# A nanobody against a bacterial SOS response associated peptidase

The surface covered by this nanobody (VHH) consisted of a short helix and the neighbouring strands and loops of a bacterial SOS response associated peptidase (SRAP). It mixed nonpolar side chains with asparagines and arginines. All structures and binding changes described here came from computation, and none was checked by experiment.

Target sequence: MCGGIEYQGEKIYFPNPQARLPVRLRSGDVTWVTWGNRKQEANSNFPNGGWARLNSIYAGKWKPWHPRPVLIAADQFMEKDRDGQSHWIPLDSSMVIQGLLAERKNTQRVYVVTINTPPEYAWIHDRWPRLVRLKQ

Starting nanobody: QVQLQESGGGLVQAGGSLRLSCVASGRTVSDYPSVWFRQAPGKERKFVAAIERGNLEYAESVKGRFTISRDNAKNTVHLQMNSLKPEDTAVYYCHSFDLDTLSGYWGKGTQVTVSS

Predicted starting complex, target first:
Amino acid sequence: MCGGIEYQGEKIYFPNPQARLPVRLRSGDVTWVTWGNRKQEANSNFPNGGWARLNSIYAGKWKPWHPRPVLIAADQFMEKDRDGQSHWIPLDSSMVIQGLLAERKNTQRVYVVTINTPPEYAWIHDRWPRLVRLKQ
Amino acid sequence: QVQLQESGGGLVQAGGSLRLSCVASGRTVSDYPSVWFRQAPGKERKFVAAIERGNLEYAESVKGRFTISRDNAKNTVHLQMNSLKPEDTAVYYCHSFDLDTLSGYWGKGTQVTVSS
């Protein structure tokens, strides 16, 4: 699964405690939101992990967290292959990562929306971030 | 107004096959995720399969037996169901999902009954 992003020269690794992601607002401004809910946090208010599978969204499984689709700004994202090797995938300036904003008890967490990996990258990992092209 | 009409349900023996169709009007199926759900008596509606652009997703219980596909010319989504089992018995619903609003439209459903 997507294990990190790069934004404006800074690499953000999701395993790092309290990792935050740059969520793009409609104004074009970025707000920083905590990535997911790490298992060691023992926080029962949010789903464990930092990824939202697209089929779970279709199924309405996120409804208890009042989900909102958001965009995550990134210049690259990282996937690890089965050997643990990191692969950094560049995004052009028109591409962003689909996020899902979850809310409970006046706090918010952002999850990376995932899909089945496109065939040309399936040798790396079986899940991939859902990418969105910005419309003008 | 978006409308979805399912067809192709019926009674079939275990091991048999059925092909469901969902014809959409008021929306182009290729522009939105298309999803099949099913609901057995007394149970929650459960995800079965989805198609969005070239991405296909399946519930684990149907992988290898069911195939979702799309016919853009007919604005129709299909679910080919092979190797049917009694536990596949349910009302099957077509769902057209909008990822921008996290909501969508539902068909009225079509009954699939698999006899042992």

Residues are numbered sequentially along each chain, not by an antibody scheme. Mutations always refer to the binder. Each variant was made from, and compared with, the best design so far, called the working design.

At the start, CDR1 and framework residues lay against the target helix, CDR2 reached target Asn116, Arg127 and Arg130, and CDR3 stretched from the helix to target Pro67, Arg68 and Pro69.

## CDR2 and the flanks of the target helix

Leu56Glu/Leu99Tyr was inferior by the score. In CDR3, the larger Tyr99 kept leucine's contact with target Leu54 and added Ile57, Pro69 and Gln98, while binder Glu52 gained a hydrogen bond to target Tyr58. In CDR2, however, position 56 lost its backbone hydrogen bond to target Asn116, which may have outweighed these gains.

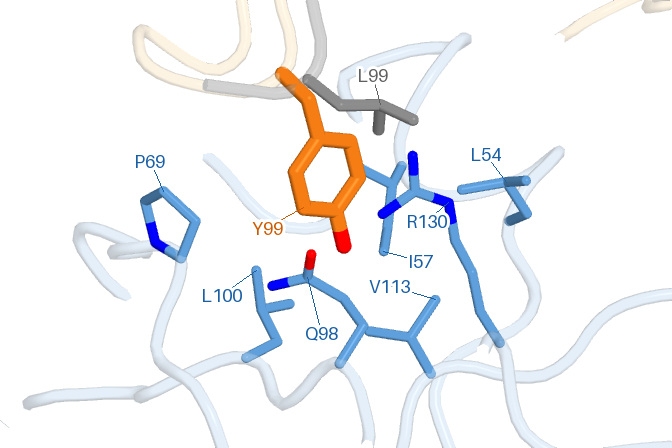
Leu99Tyr near target Leu54, Ile57, Pro69 and Gln98, with the old side chain gray, the new one orange and target residues blue. These views use one predicted model apiece and draw its polar contacts as dashes; only those that persist from model to model count as bonds in the text.

Pro33Ile/Leu56Ile was expected to be a weaker binder. Ile33 in CDR1 rested on target Tyr58, as proline had, and also reached Leu54. Binder Phe47 and Leu99 picked up contacts too. Yet Ile56 only grazed target Asn116, so extra packing again came with the loss of that backbone hydrogen bond.

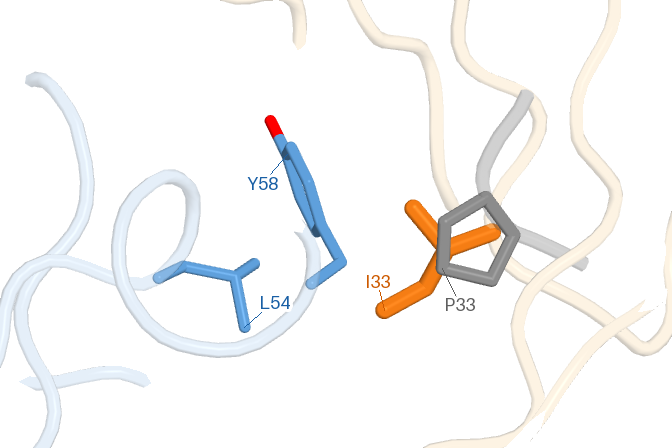
Pro33Ile beside target Leu54 and Tyr58.

Glu57Met/Asp100Glu also scored as inferior. Binder Glu57 had hydrogen-bonded to the backbone of target Asn116 and formed a salt bridge with Arg127. Uncharged methionine gave up both and lay against target Leu54 and Tyr58 instead. Position 100 in CDR3 scarcely reached target Pro69 with either acid, so the lost polar contacts were the likelier cause.

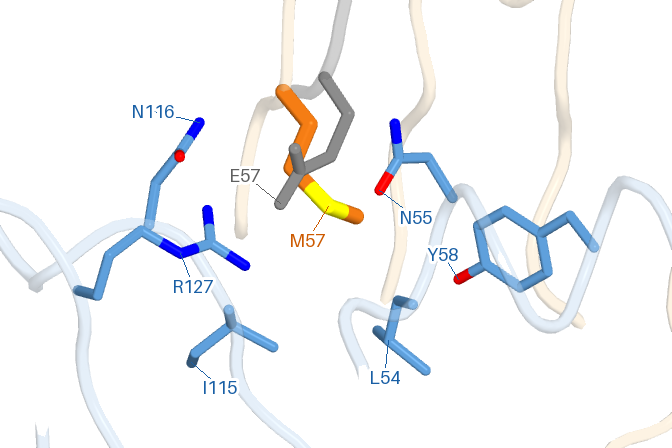
Glu57Met among target Leu54, Tyr58, Asn116 and Arg127.

## Around target Tyr58 and Arg130

Val35Gln/Glu52Leu was far inferior by the score, and the complex could not be modelled with confidence. Val35 in CDR1 had sat against target Tyr58, and Glu52 in CDR2 had paired with target Arg130. The variant put a polar amide at a nonpolar contact and removed the arginine's acidic partner; either could have been costly.

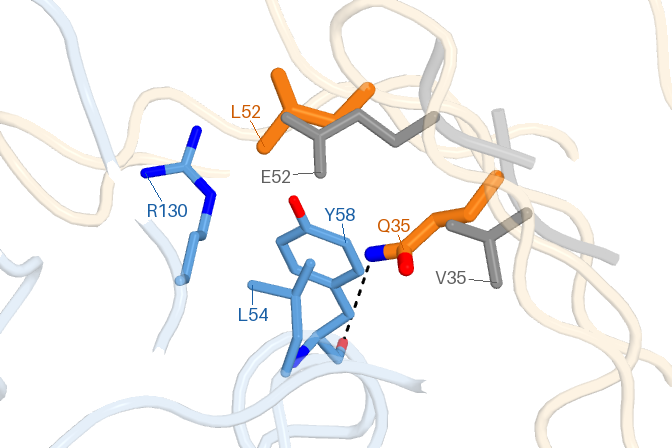
Val35Gln and Glu52Leu with target Leu54, Tyr58 and Arg130.

Val35Asn/Glu52Leu was likewise expected to be a much weaker binder. Its placement on the target was also uncertain, so a shorter amide at the Tyr58 contact brought no rescue. Because both variants changed position 35 along with Glu52, neither isolated the value of the salt bridge.

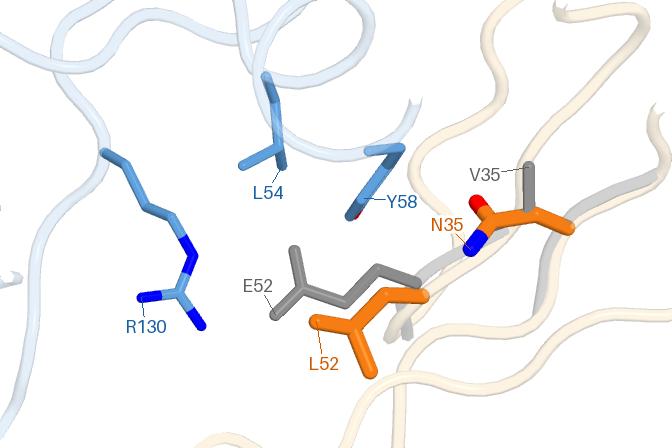
Val35Asn and Glu52Leu laid onto the earlier design's pose, near target Leu54, Tyr58 and Arg130.

For Pro33Gln/Val35Pro, the prediction was a much weaker binder, with no reliable binding arrangement. Both original residues had touched target Tyr58. Proline lacks a backbone NH and may have disturbed the strand at position 35, while glutamine may have been too long for position 33.

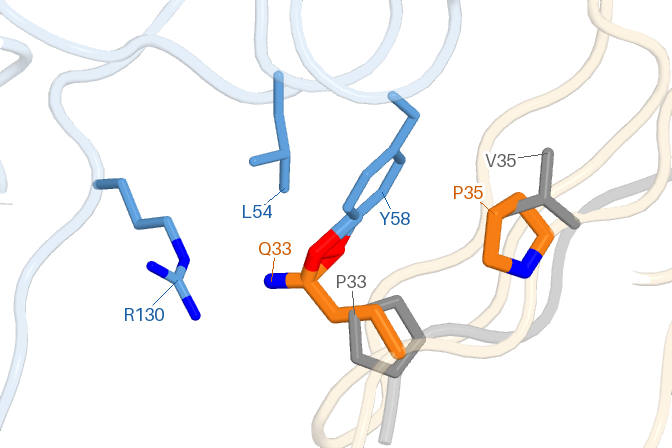
Pro33Gln and Val35Pro with target Leu54, Tyr58 and Arg130.

Pro33Ser/Leu56Phe was superior by the score and became the working design. Ser33 stayed against target Tyr58 and added a hydrogen bond that proline's side chain could not make. Phe56 preserved the backbone hydrogen bond to target Asn116. Elsewhere, binder Arg53 bonded to the backbone of target Leu131, and binder Leu102 reached target Leu100. A small hydroxyl plausibly suited the tyrosine, though the two mutations were not separated.

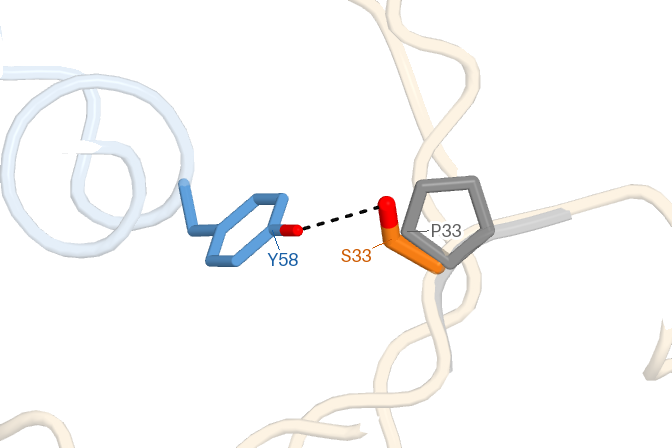
Pro33Ser next to target Tyr58.

## CDR3 and the polar edge of the site

Phe97Leu/Asp100Ala was expected to be a much weaker binder than the new working design, and gave no trustworthy model of the complex. Phe97 in CDR3 had covered target Ile57 and Tyr58, whereas Asp100 had only brushed target Arg26 and Pro69. Losing the broad aromatic ring therefore seemed the more probable cause.

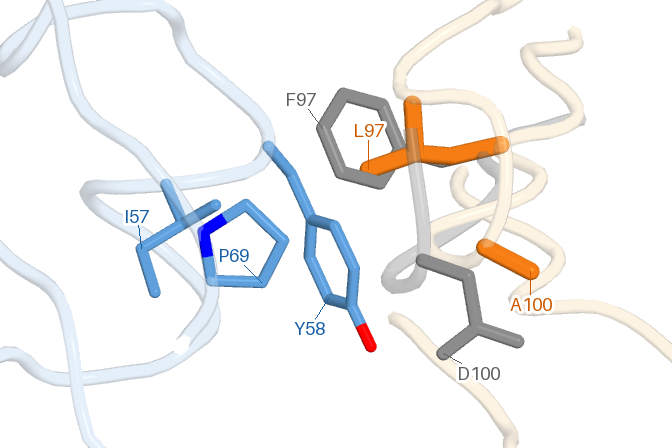
Phe97Leu and Asp100Ala laid onto the earlier design's pose, with target Ile57, Tyr58 and Pro69.

Ser34Thr/Glu57Asn came out far inferior by the score. Position 34 in CDR1 had no consistent target contact in either form. Asn57 still hydrogen-bonded to target Asn116, but the salt bridge to Arg127 was gone. Binder Phe37 also left target Ala59, and new contacts from binder Asn55 and Leu99 did not compensate. As with methionine, the result suggested that position 57 needed its charge, although threonine could have acted indirectly.

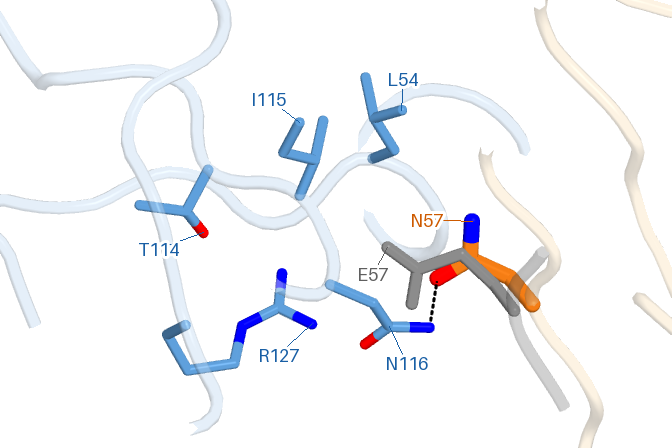
Glu57Asn near target Ile115, Asn116 and Arg127.

With Ser33Glu/Leu102Glu, a much weaker binder was expected, and the model could not place it dependably. Ser33 had bonded to target Tyr58, and Leu102 in CDR3 had nestled against target Pro67, Arg68, Pro69 and Leu100. Despite the arginine, that patch was largely nonpolar, and burying a carboxylate at either site would probably carry a penalty.

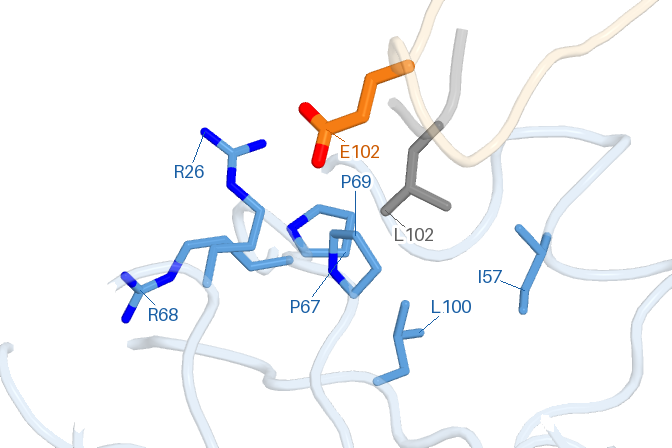
Leu102Glu laid onto the earlier design's pose, among target Pro67, Arg68, Pro69 and Leu100.

Glu52Asp/Leu102Phe was expected to be a stronger binder, and both mutations were carried forward. The shorter Asp52 held the salt bridge to target Arg130 and also touched Leu54. Phe102 kept all of leucine's contacts and extended to target Ile57. Each mutation preserved the chemistry of its site while apparently improving the fit, so neither could take sole credit.

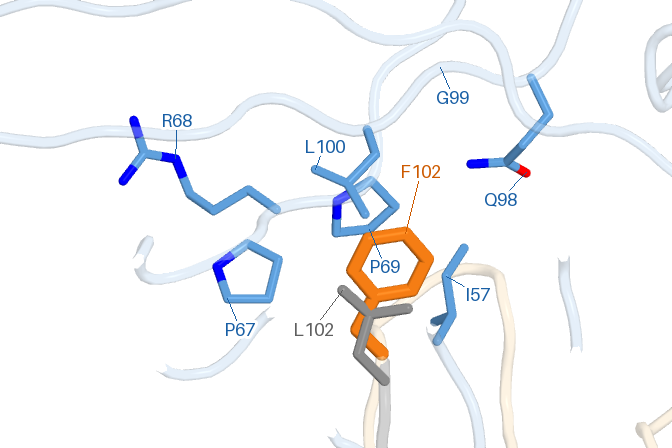
Leu102Phe against target Ile57, Pro67, Arg68, Pro69 and Leu100.

## The helix face and the adjoining CDR2 contacts

By the score, Val35Ile/Phe97Val was far inferior. Ile35 still lay against target Tyr58, but Val97 made no lasting contact where phenylalanine had spanned target Ile57 and Tyr58. Together with the earlier leucine variant, this suggested that smaller aliphatic side chains could not replace the ring.

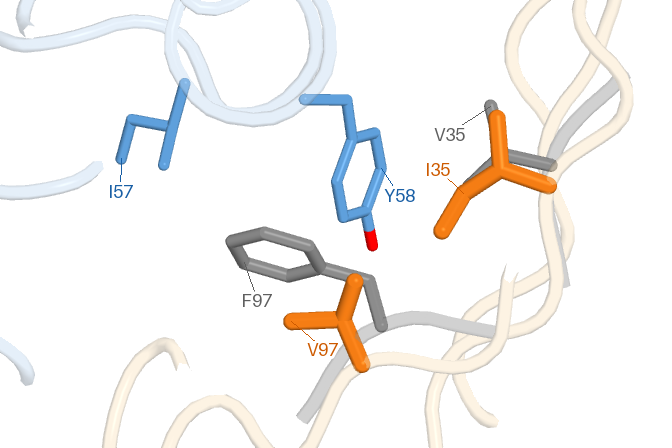
Val35Ile and Phe97Val beside target Ile57 and Tyr58.

Ala50Val/Arg53Gln, both in CDR2, was expected to be a much weaker binder. Gln53 removed a positive charge close to target Arg130, which might have seemed helpful, but it also lost the hydrogen bond to the target Leu131 backbone. Val50 remained on target Tyr58, yet binder Phe37 lost target Ala59 and binder Asn55 lost its bond to target Asn116. The bulkier valine may have pushed these neighbours out of position.

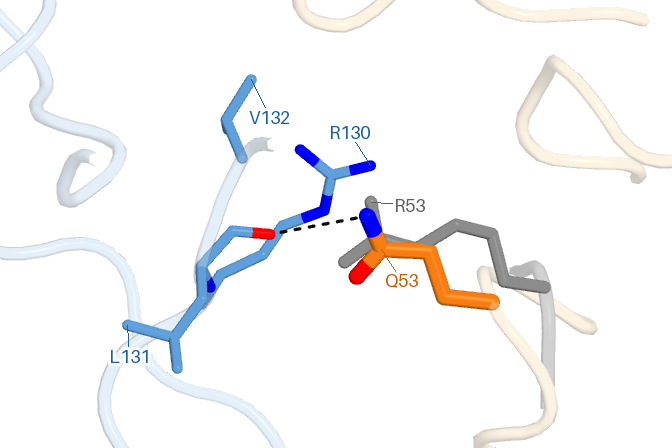
Arg53Gln near target Arg130, Leu131 and Val132.

His95Met/Asp100Ser, both in CDR3, proved superior by the score and became the working design. His95 had made no stable target contact, whereas the flexible, nonpolar Met95 joined the side chains around target Tyr58. Ser100, like the aspartate, only skimmed target Pro69. The new packing offered the more direct explanation, but removing the charge could also have contributed.

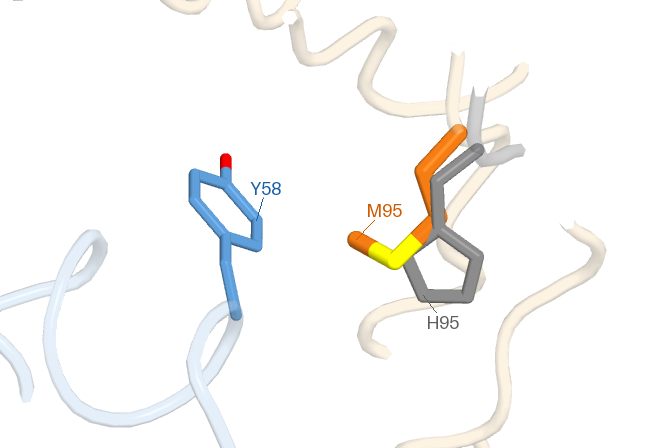
His95Met beside target Tyr58.

Asp52Lys/Asn55Val was expected to be a weaker binder. Lys52 replaced the salt bridge with a like charge near target Arg130. Val55 lost both of asparagine's contacts, the packing on target Ile115 and the hydrogen bond to the Asn116 backbone. Binder Arg53 and Phe56 lost their hydrogen bonds too, suggesting that CDR2 had loosened as a whole, although binder Leu99 gained contact with target Tyr58.

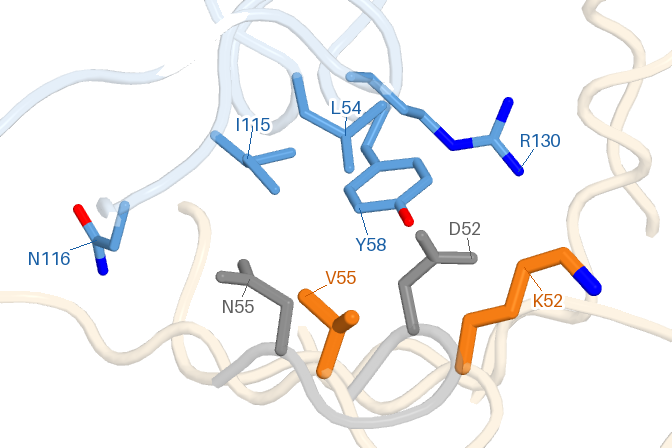
Asp52Lys and Asn55Val with target Ile115, Asn116 and Arg130.

## The target's proline patch and nearby helix

Phe56Leu/Phe102Ala scored as far inferior. Leu56, the starting residue, retained the backbone hydrogen bond to target Asn116. Ala102 touched only target Pro69, giving up Ile57, Pro67, Arg68 and Leu100. Binder Leu99 gained target Gln98, but the uncovered patch probably accounted for most of the decline.

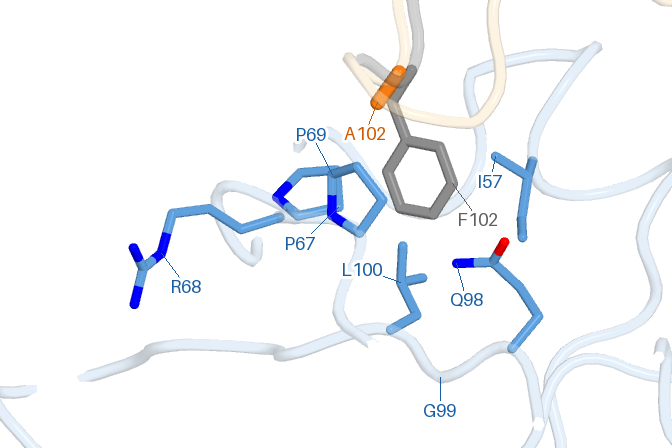
Phe102Ala among target Ile57, Pro67, Arg68, Pro69 and Leu100.

Ser33Lys/Asp52Asn was expected to be a much weaker binder, and its position on the target could not be predicted with confidence. Lysine put a long, charged side chain where serine had fitted against target Tyr58. Asparagine kept aspartate's size but lacked the charge that had paired with target Arg130. Either change could have been responsible.

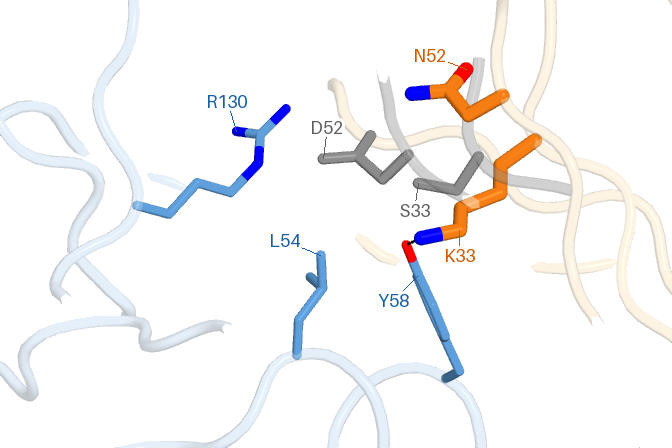
Ser33Lys and Asp52Asn with target Leu54, Tyr58 and Arg130.

Ser33Gly/Phe102Gly was far inferior by the score. Without side chains, position 33 hardly met target Tyr58 and position 102 hardly met target Pro69. The nanobody shifted: its Phe37 left target Tyr58 and Ala59, and its Phe47 moved from target Asn55 to Ala59. Binder Asp52 and Glu57 found new contacts on the helix, but these apparently could not replace what was lost.

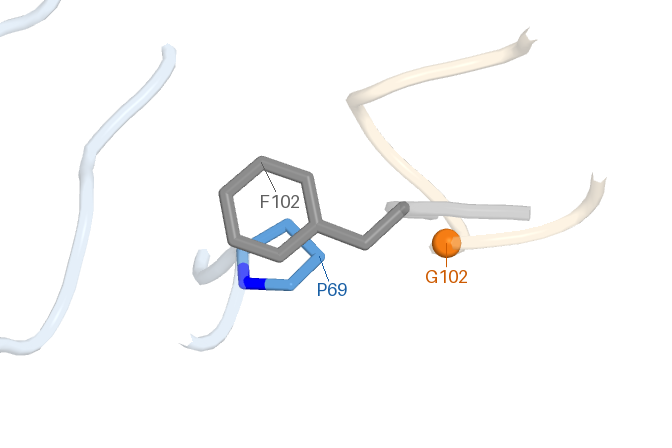
Phe102Gly near target Pro69, with the old binder laid onto the new pose.

## What this target wants from a binder

The best design overall carried Pro33Ser/Glu52Asp/Leu56Phe/His95Met/Asp100Ser/Leu102Phe. It was expected to be a much stronger binder than the starting nanobody, and its interface was modelled with confidence.

Final nanobody: QVQLQESGGGLVQAGGSLRLSCVASGRTVSDYSSVWFRQAPGKERKFVAAIDRGNFEYAESVKGRFTISRDNAKNTVHLQMNSLKPEDTAVYYCMSFDLSTFSGYWGKGTQVTVSS

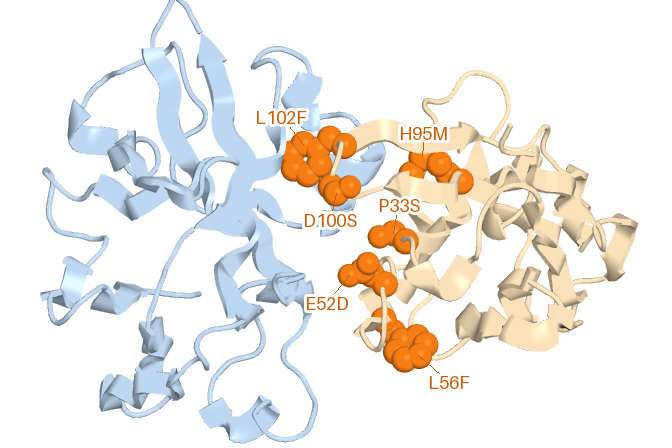
The whole final complex, with the target pale blue, the binder pale orange and the side chains that differ from the start as orange spheres.

Since mutations came in pairs, preferences at single positions remained inferences. The predictions favored enclosing target Tyr58 with a small hydrogen-bonding serine at binder position 33, compact nonpolar residues at 35 and 50, methionine at 95, and phenylalanines at 37 and 97. They also favored a large hydrophobic residue at 102, with phenylalanine covering target Ile57, Leu100 and the stretch from Pro67 to Pro69.

In CDR2, they favored acids at binder positions 52 and 57, facing target Arg130 and Arg127. They also favored keeping the hydrogen bonds from binder Arg53 to target Leu131, and from binder Asn55 and the backbone of position 56 to target Asn116.

The predictions argued against long or charged side chains at binder position 33, amides or proline at 35, shrinking 97 or 102, and neutralizing or reversing either CDR2 acid. Extra packing was generally not favored when it came at the cost of those salt bridges and hydrogen bonds.